Substitutions in a nanobody against a Nocardia recombinase domain

The target was a resolvase/invertase-type recombinase catalytic domain-containing protein from Nocardia mangyaensis.

Target sequence: MKPTAIGYLRSDISGTAQNWDEIRIRSLAKRYGYDLAKTIVCTPRTSDPITRLITTAHRTAAETVFTPHLAHLGTELPNALIRTCDVITVNDENTYARTYFVFASPTVIT

Starting nanobody, numbered sequentially along the chain: DVQLQESGGGLVQAGGSLRLSCAASGSILSLHAIGWWRQAPGKEREFVARINDRGRIYLADSVKGRFTISIDSAENTLALQMNRLKPEDTAVYYCFAVLRTNYWGQGTQVTVSS

Structure prediction before any mutation:
């Protein structure tokens, strides 16, 4: 019925605000009409966090990832992620639409 | 850029109906998503309804069975049919679109009197 989303954050980036960031992710997902399956919390020691995020998104059939801001995902929005899911940044309530172009389809419309 | 312009708001008695429209500057069918949010005084904006790029419709629990969202591709407009309106539906209603990122209309006031 509701579309599924997951949350994502780096605990070292959230720092002392981590509990607040988790609360805001859940609140915004609810206001956007998503069912938030879980929030993934990673550290700098987490091996391959973007692959873990993508694997979890597939397993939960998530359409969207909520994160406090893009820095949690790295220096740029990862291509592997945005090919799979929309990304919503909680701090500025912005949506980055997933791209179909990176699925190697010549007819993909961005 | 996507420019969005809402119309159809107004004052209506509880139990009544209104139909909101949203005109878009570009093709609605090329959008990733389009829909409606609302904000009542003193409250956070909340999702009302949306249609995604696969044509799937999502409605907030508070409006299911009462509101219908649709696209008129010939007129390039989005509509929200609101039936059995309640005073708690009183809000500014915003057209909302995603192309690559978010775009918002200016909003239209809906006031439901008891």
């Amino acid at each position: 019925m509701k579309p599924t989303a997951i949350g994502y954050l780096r605990s070292d980036i959230s720092g002392t605000a981590q509990n607040w960031d988790e609360i805001r992710i859940r609140s915004l997902a609810k206001r956007y009409g998503y069912d938030l399956a879980k929030t993934i919390v990673c550290t700098p020691r987490t091996s391959d966090p973007i692959t873990r995020l993508i694997t979890t998104a597939h397993r939960t059939a998530a359409e969207t990832v909520f994160t406090p801001h893009l820095a949690h995902l790295g220096t740029e929005l990862p291509n592997a992620l945005i090919r799979t899911c929309d990304v919503i940044t909680v701090n500025d309530e912005n949506t980055y639409a997933r791209t179909y172009f990176v699925f190697a389809s010549p007819t993909v419309i961005t | 850029d996507v420019q969005l312009q809402e119309s159809g708001g107004g004052l209506v008695q509880a139990g009544g109906s209104l139909r909101l429209s949203c005109a878009a500057s570009g093709s609605i069918l090329s959008l990733h998503a389009i829909g409606w949010w609302r904000q009542a005084p003193g409250k956070e904006r909340e999702f009302v309804a949306r249609i995604n790029d696969r044509g799937r419709i999502y409605l907030a629990d508070s409006v299911k069975g009462r509101f219908t969202i649709s696209i008129d591709s010939a007129e390039n407009t989005l509509a929200l049919q609101m039936n059995r309106l309640k005073p708690e539906d009183t809000a500014v209603y915003y057209c909302f679109a995603v192309l690559r990122t978010n775009y918002w209309g200016q909003g239209t006031q809906v006031t439901v009197s008891s």

Every structure and every effect on binding described here was predicted by computation, and none was measured.

Binding was first evaluated for Arg56→Lys + Asn102→Ser, which was predicted to help. In CDR2, Arg56 had only grazed the target's Met1, and lysine made no lasting contact. In CDR3, Asn102 had hydrogen-bonded to the backbone of the target's Glu93 and Thr95. Serine gave up Glu93 but bonded to Asn94 and Thr95, including a main-chain pairing with Thr95. The shorter side chain may have let CDR3 settle closer to this target strand, although neither substitution was tested alone. This candidate became the incumbent.

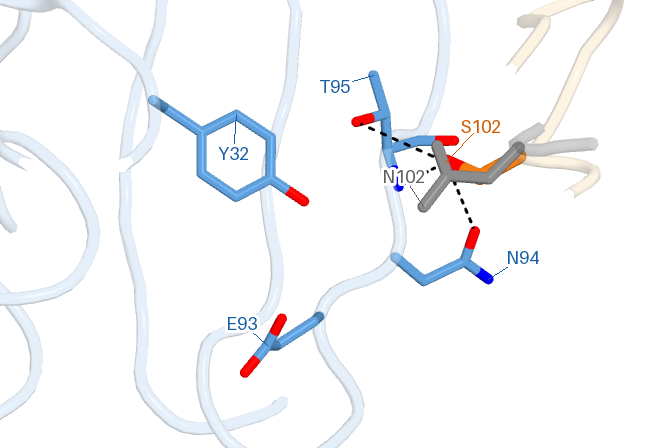
Asn102→Ser beside the target's Glu93, Asn94 and Thr95, with the old side chain gray, the new one orange and target residues blue. Only one of the repeated predictions is pictured each time, with dashes for its possible hydrogen bonds; the description keeps to bonds found in a majority of the models.

The binder with Asp53→Arg + Thr101→Gln was predicted to underperform the incumbent. Arginine in CDR2 packed against the target's Tyr100, which aspartate had only brushed, and glutamine in CDR3 kept the contact with the target's Tyr96 while adding a hydrogen bond to Asn94. However, the nanobody shifted, and its framework lost Arg45's backbone hydrogen bond to the target's Arg31 and Asp61's salt bridge to the target's Lys2. The local gains apparently did not cover those losses, and the pair was dropped.

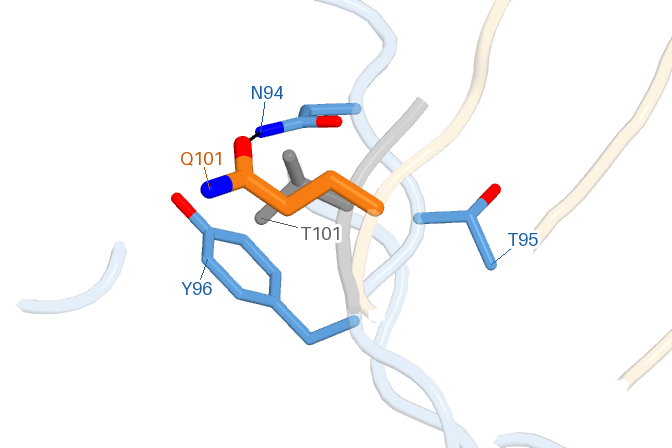
Thr101→Gln with the target's Asn94, Thr95 and Tyr96.

Once Ser102→Phe was in the sequence, predicted affinity was far lower, and the nanobody could no longer be placed reliably. Phenylalanine has no hydroxyl to offer the target's Asn94 and Thr95, and its ring probably crowded a position where the two backbones met. Serine stayed.

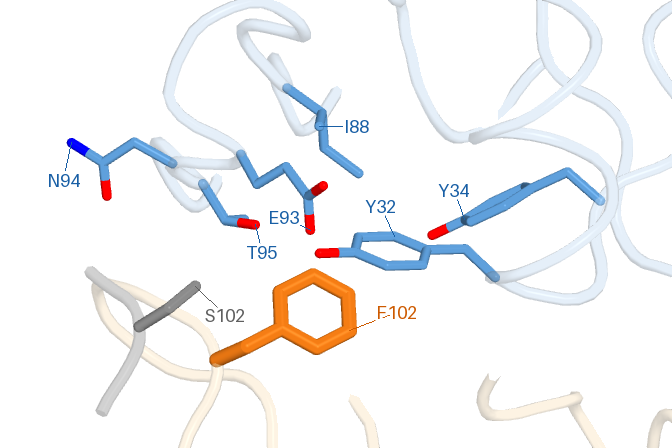
Ser102→Phe among the target's Tyr32, Tyr34, Ile88 and Glu93 through Thr95.

Arg100→His, in CDR3, hurt predicted binding badly and left the binding mode uncertain, so it was discarded. The arginine's only steady contact had been a main-chain hydrogen bond to the target's Ala97. Histidine could in principle make the same bond, so the contacts did not explain the loss.

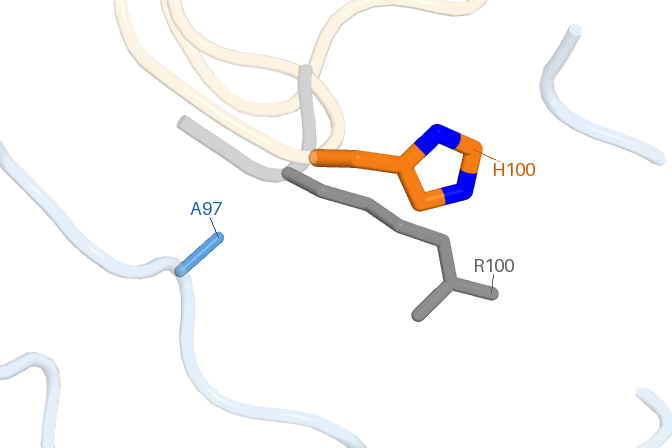
Arg100→His, overlaid on the earlier pose, next to the target's Ala97.

The candidate with His32→Met + Ser102→Glu fell far below the incumbent in the prediction, with no dependable structure for the complex. In CDR1, His32 had hydrogen-bonded to the target's Asp86 and packed against Ala97 and Arg98. Methionine is a poor partner for a carboxylate, while glutamate would bring length and negative charge close to the target's Glu93. Either could have been responsible, and neither was kept.

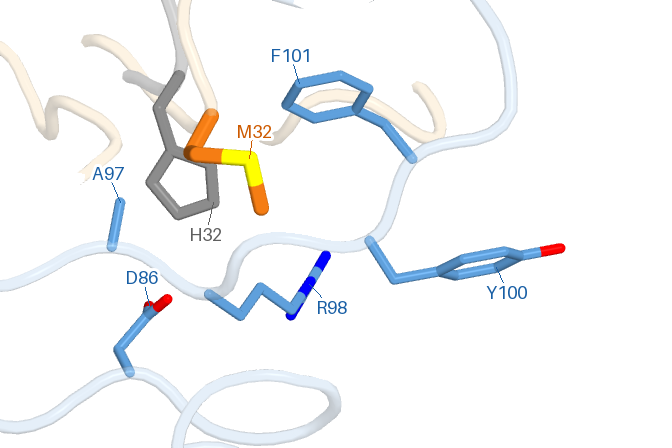
His32→Met with the target's Asp86, Ala97, Arg98, Tyr100 and Phe101.

With Phe96→Val in place, modelled affinity was higher. Neither side chain at this position, at the base of CDR3, touched the target steadily. Elsewhere the nanobody's Trp37 lost its packing on the target's Arg31, and its Tyr58 lost a hydrogen bond to the target's Glu63. The contacts therefore offered no explanation, though a smaller, strand-favoring residue might have supported the loop better. Valine was carried forward.

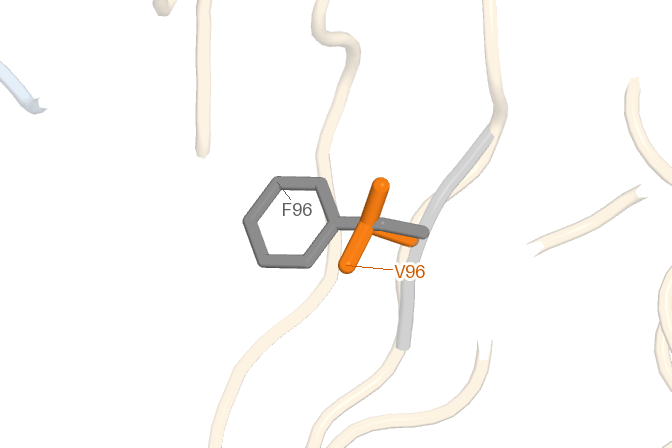
Phe96→Val, with no target residue near enough to be drawn.

Binding was next computed for Ser27→Leu, which did severe harm and gave no trustworthy pose. This CDR1 serine had no steady contact with the target, so there was no obvious interaction to lose. An effect on the loop's shape was possible, but only a guess. The incumbent stood.

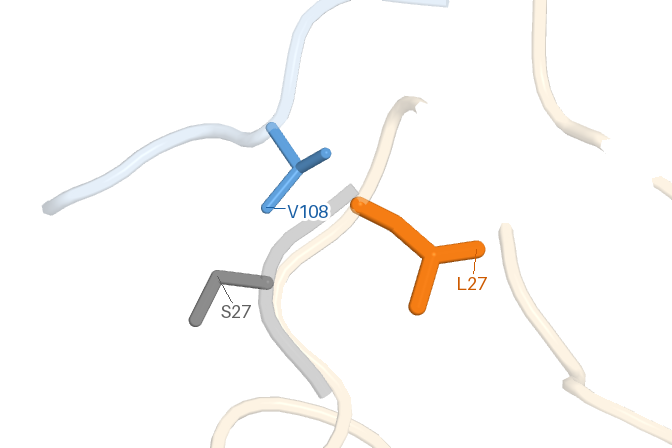
Ser27→Leu, overlaid on the earlier pose, with the target's Val108.

The binder carrying Tyr58→Leu was predicted to bind much more weakly than the incumbent, and its placement was uncertain. Tyr58, in CDR2, had rested on the target's Pro3. Aromatic rings stack well against proline, and leucine presumably could not supply the same flat surface or reach. Tyrosine was retained.

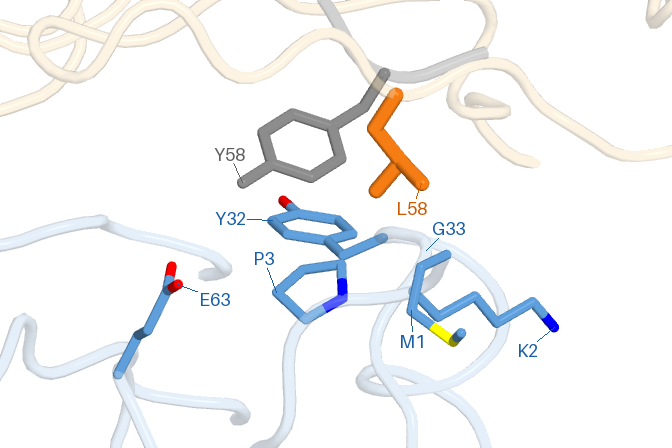
Tyr58→Leu near the target's Met1, Lys2, Pro3, Tyr32, Gly33 and Glu63.

Once Arg100→Glu was introduced, expected affinity dropped sharply, again without a reliable complex, and it was rejected. Since histidine had also fared badly, charge reversal could not be the whole story. Arginine's length or positive charge may have helped hold CDR3 where its backbone could meet the target's Ala97.

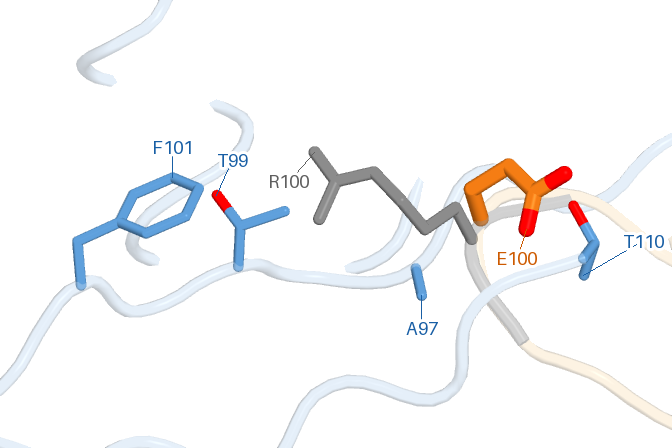
Arg100→Glu, overlaid on the earlier pose, with the target's Ala97, Thr99, Phe101 and Thr110.

His32→Met + Tyr103→Asn was very damaging to predicted binding, and no convincing pose emerged. Tyr103, at the end of CDR3, had made no steady target contact, whereas methionine again removed the imidazole that bonded to the target's Asp86. That pointed toward His32, though a structural role for the tyrosine could not be excluded. Both were set aside.

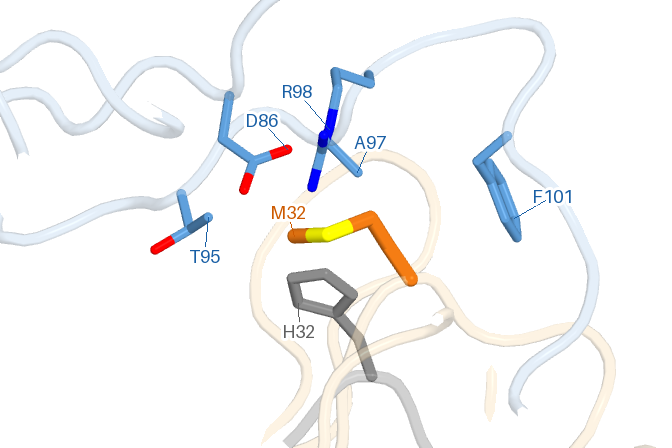
His32→Met with the target's Asp86, Thr95, Ala97, Arg98 and Phe101.

The binder with Ala33→Val + Asp53→Asn was predicted to outbind the incumbent by a wide margin. Position 33 in CDR1 made no steady target contact before or after, and Asn53 only skimmed the target's Tyr100, where aspartate by then had no lasting contact. The nanobody's Glu44 even lost its salt bridge to the target's Arg31. Valine may have firmed up the loop beside His32, or losing the charge at 53 may have helped, but the contacts settled neither idea. The pair entered the incumbent together.

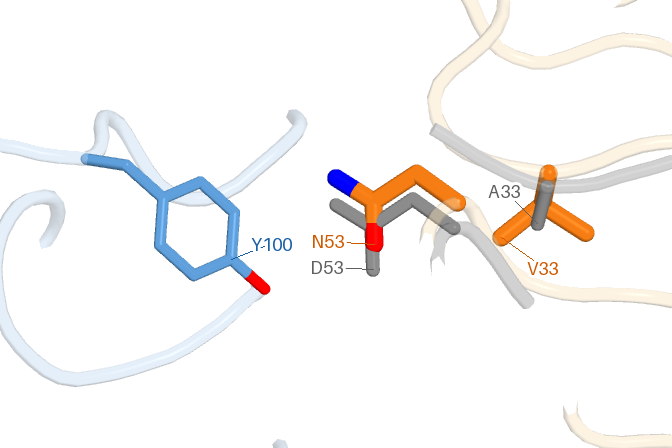
Asp53→Asn + Ala33→Val with the target's Tyr100.

With Val98→Thr in the sequence, computed affinity was much lower. Threonine packed on the target's Thr95 and Ala97 just as this CDR3 valine had, while the distant salt bridge from the nanobody's Asp61 to the target's Lys2 disappeared. The two side chains are nearly the same shape, so the likely cost was a hydroxyl placed where a methyl group suited the surface. Valine remained.

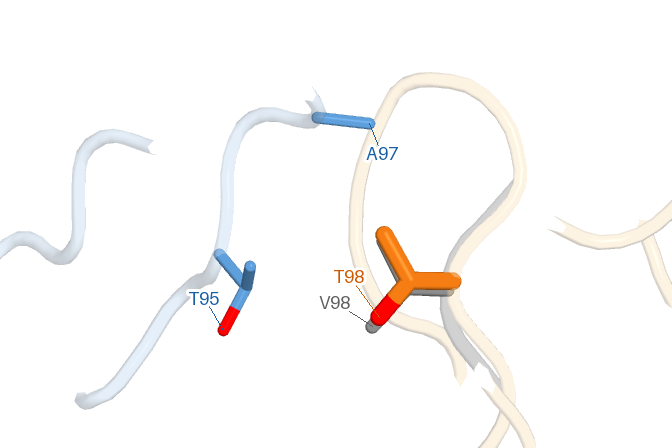
Val98→Thr against the target's Thr95 and Ala97.

Binding was evaluated for Thr101→Ser + Ser102→Ala, which was predicted to hurt greatly and left the complex poorly defined. Serine lacked a methyl group that may have helped Thr101 pack on the target's Tyr96, and alanine lacked the hydroxyl with which Ser102 engaged Asn94 and Thr95. Both trimmed the same stretch of CDR3, their effects could not be separated, and neither was adopted.

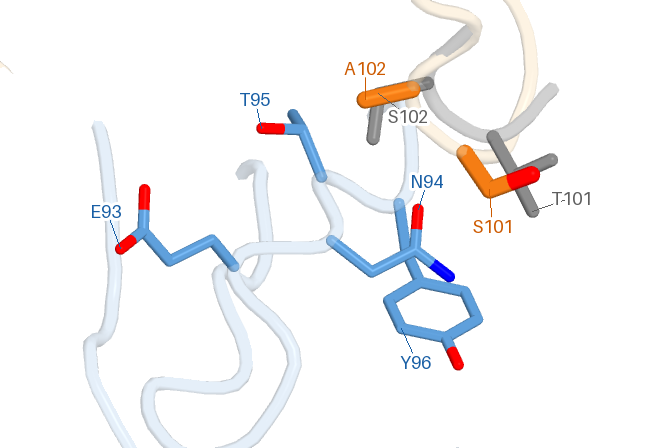
Thr101→Ser + Ser102→Ala, overlaid on the earlier pose, along the target's Glu93 through Tyr96.

The candidate with Thr101→Leu + Ser102→Gly trailed the incumbent badly in predicted binding. Leucine still packed on the target's Tyr96, and the nanobody's Tyr58 regained its bond to the target's Glu63. Glycine kept the main-chain pairing with Thr95 but lost serine's other hydrogen bonds to Asn94 and Thr95. Backbone pairing alone thus seemed insufficient, although leucine may have shared the blame. The pair was dropped.

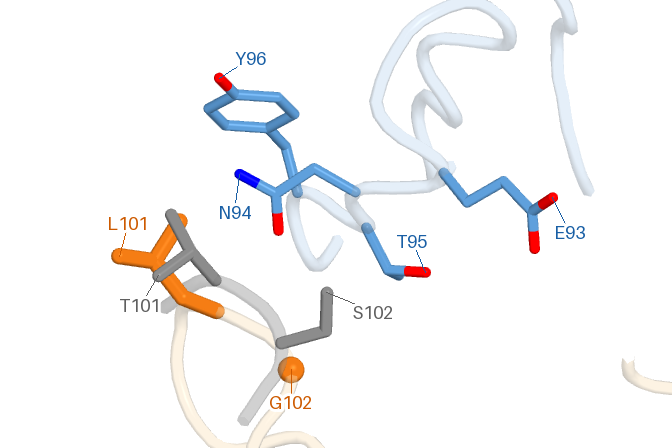
Thr101→Leu + Ser102→Gly along the target's Glu93 through Tyr96.

Once Arg50→His + Ser102→Gly was in place, modelled affinity was far lower and the pose became unreliable. Arg50, in CDR2, had hydrogen-bonded to the backbone of the target's Tyr32 and lain against Tyr34. Histidine was probably too short to do both, and glycine again removed the serine hydroxyl. With separate parts of the interface altered, the loss could not be assigned. The incumbent was unchanged.

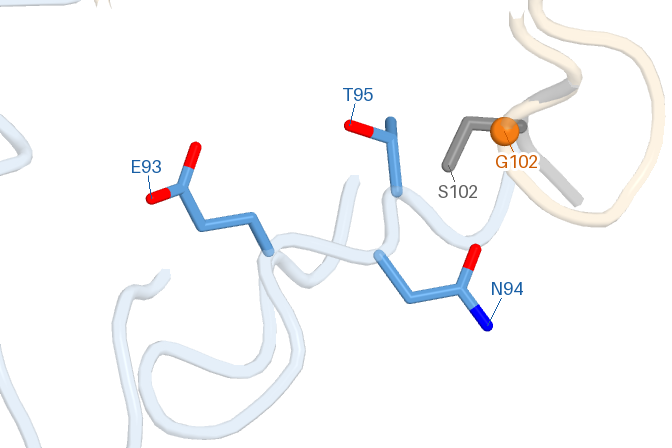
Ser102→Gly, overlaid on the earlier pose, with the target's Glu93, Asn94 and Thr95.

His32→Phe + Thr101→His weakened predicted binding severely, with no credible placement, and was not kept. Phenylalanine preserved a ring that might pack on the target's Ala97 and Tyr100, but it could not hydrogen-bond to Asp86. Histidine at 101 meanwhile put a bulkier group beside the target's Tyr96, and either change might have been enough.

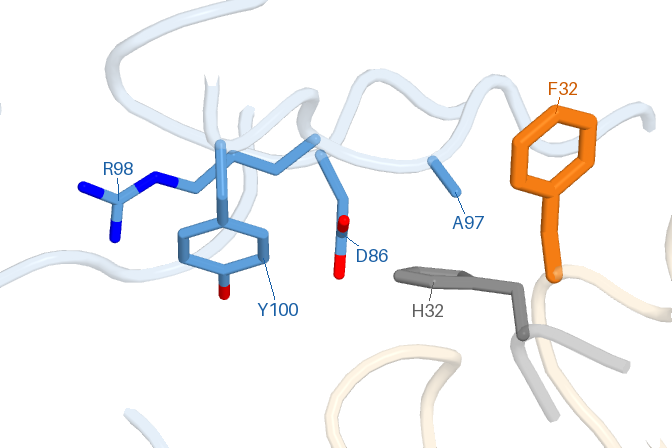
His32→Phe with the target's Asp86, Ala97, Arg98 and Tyr100.

The binder with Arg50→Ile was expected to bind far less well than the incumbent, and its orientation was unresolved. This candidate isolated position 50. Isoleucine cannot donate a side-chain hydrogen bond to the backbone of the target's Tyr32, so the result suggested a need for arginine's long reach and polar tip. Arginine stayed.

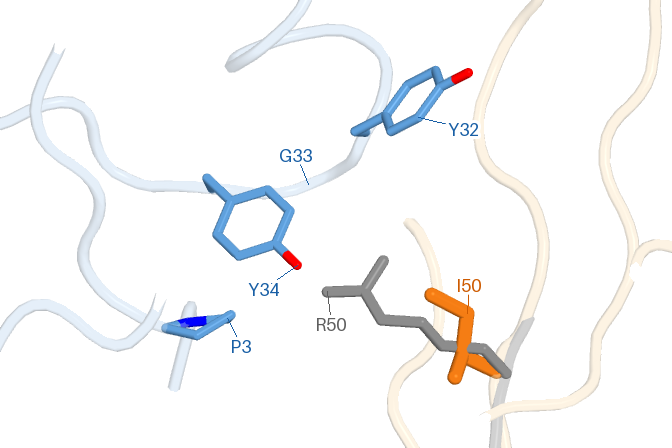
Arg50→Ile, overlaid on the earlier pose, with the target's Pro3, Tyr32, Gly33 and Tyr34.

With Leu99→Met in CDR3, predicted affinity was lower. Both side chains made only glancing contact with the target's Ala97, and nothing else visibly changed at the interface, leaving the decline unexplained. Leucine was retained.

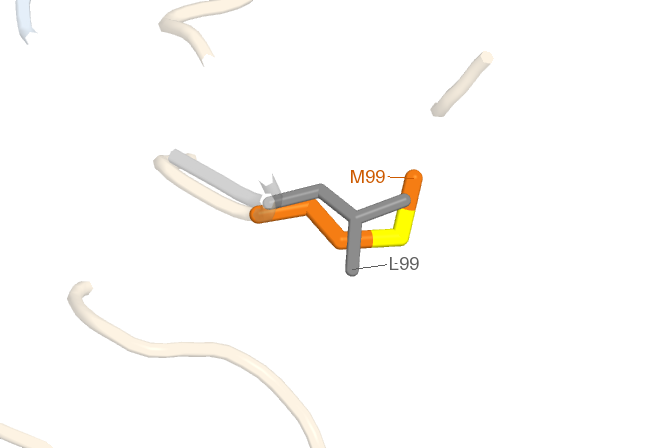
Leu99→Met, with no target residue near enough to be drawn.

Binding was computed for His32→Leu + Ser102→Tyr, which did great harm and yielded no reliable complex. Leucine offered no hydrogen bond to the target's Asp86, and tyrosine put a large ring beside Asn94 and Thr95, where phenylalanine alone had already been very costly. This pair was rejected too.

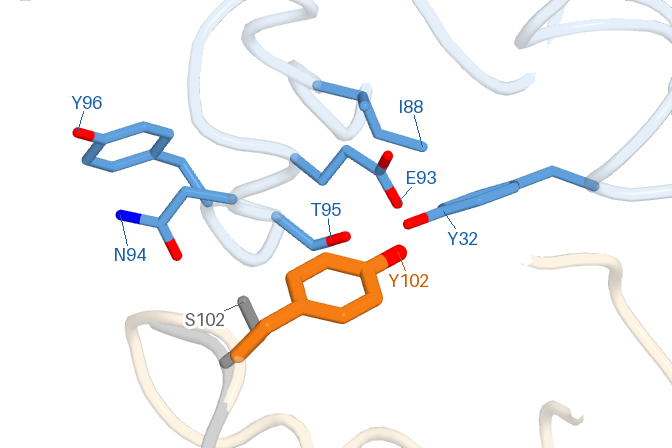
Ser102→Tyr, overlaid on the earlier pose, among the target's Tyr32, Ile88 and Glu93 through Tyr96.

The best design overall carried Ala33→Val + Asp53→Asn + Arg56→Lys + Phe96→Val + Asn102→Ser. It was predicted to bind far better than the starting nanobody, with a confidently modelled interface.

Final sequence: DVQLQESGGGLVQAGGSLRLSCAASGSILSLHVIGWWRQAPGKEREFVARINNRGKIYLADSVKGRFTISIDSAENTLALQMNRLKPEDTAVYYCVAVLRTSYWGQGTQVTVSS

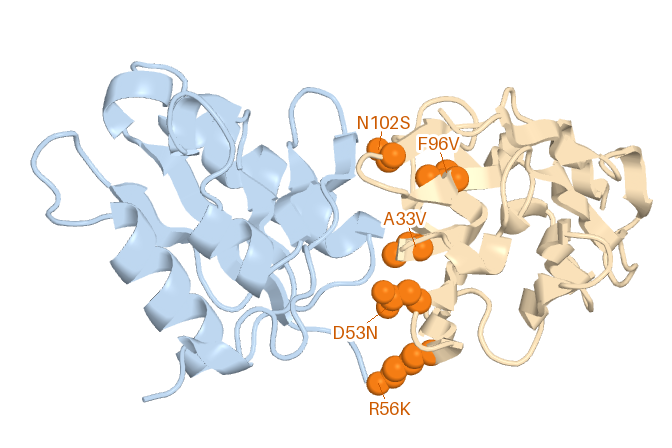
The whole final complex, with the target pale blue, the nanobody pale orange and the side chains that differ from the start as orange spheres.

The predictions favored a binder that laid CDR3 along the target's Asn94 to Ala97, pairing backbone with backbone. That stretch of the nanobody did best with nonpolar Val98, then Leu99, Arg100, a compact Thr101 against the target's Tyr96, and a small hydroxyl-bearing Ser102. Beside it, His32 supplied both a ring and a hydrogen bond to the target's Asp86, and every replacement fared badly, although none was tested alone.

The other main contact region lay around the target's Arg31 to Tyr34 and its amino terminus. Here the predictions favored a long hydrogen-bond donor at nanobody position 50 and an aromatic ring at 58 against the target's Pro3. The framework contributed too, with Trp37 and Phe47 packing on the target's Tyr32, Arg45 and Phe47 hydrogen-bonding to Arg31, and Arg45 and Asp61 forming salt bridges to Glu93 and Lys2, respectively.

Away from the steady contacts, the models preferred valine at nanobody position 96, and valine at 33 together with neutral asparagine at 53. They argued against bulk at 102 or pairs that stripped its hydroxyl, polarity at 98, shorter side chains at 50 and 100, leucine at 27 or 58, and new contacts gained at the cost of shifting the whole nanobody.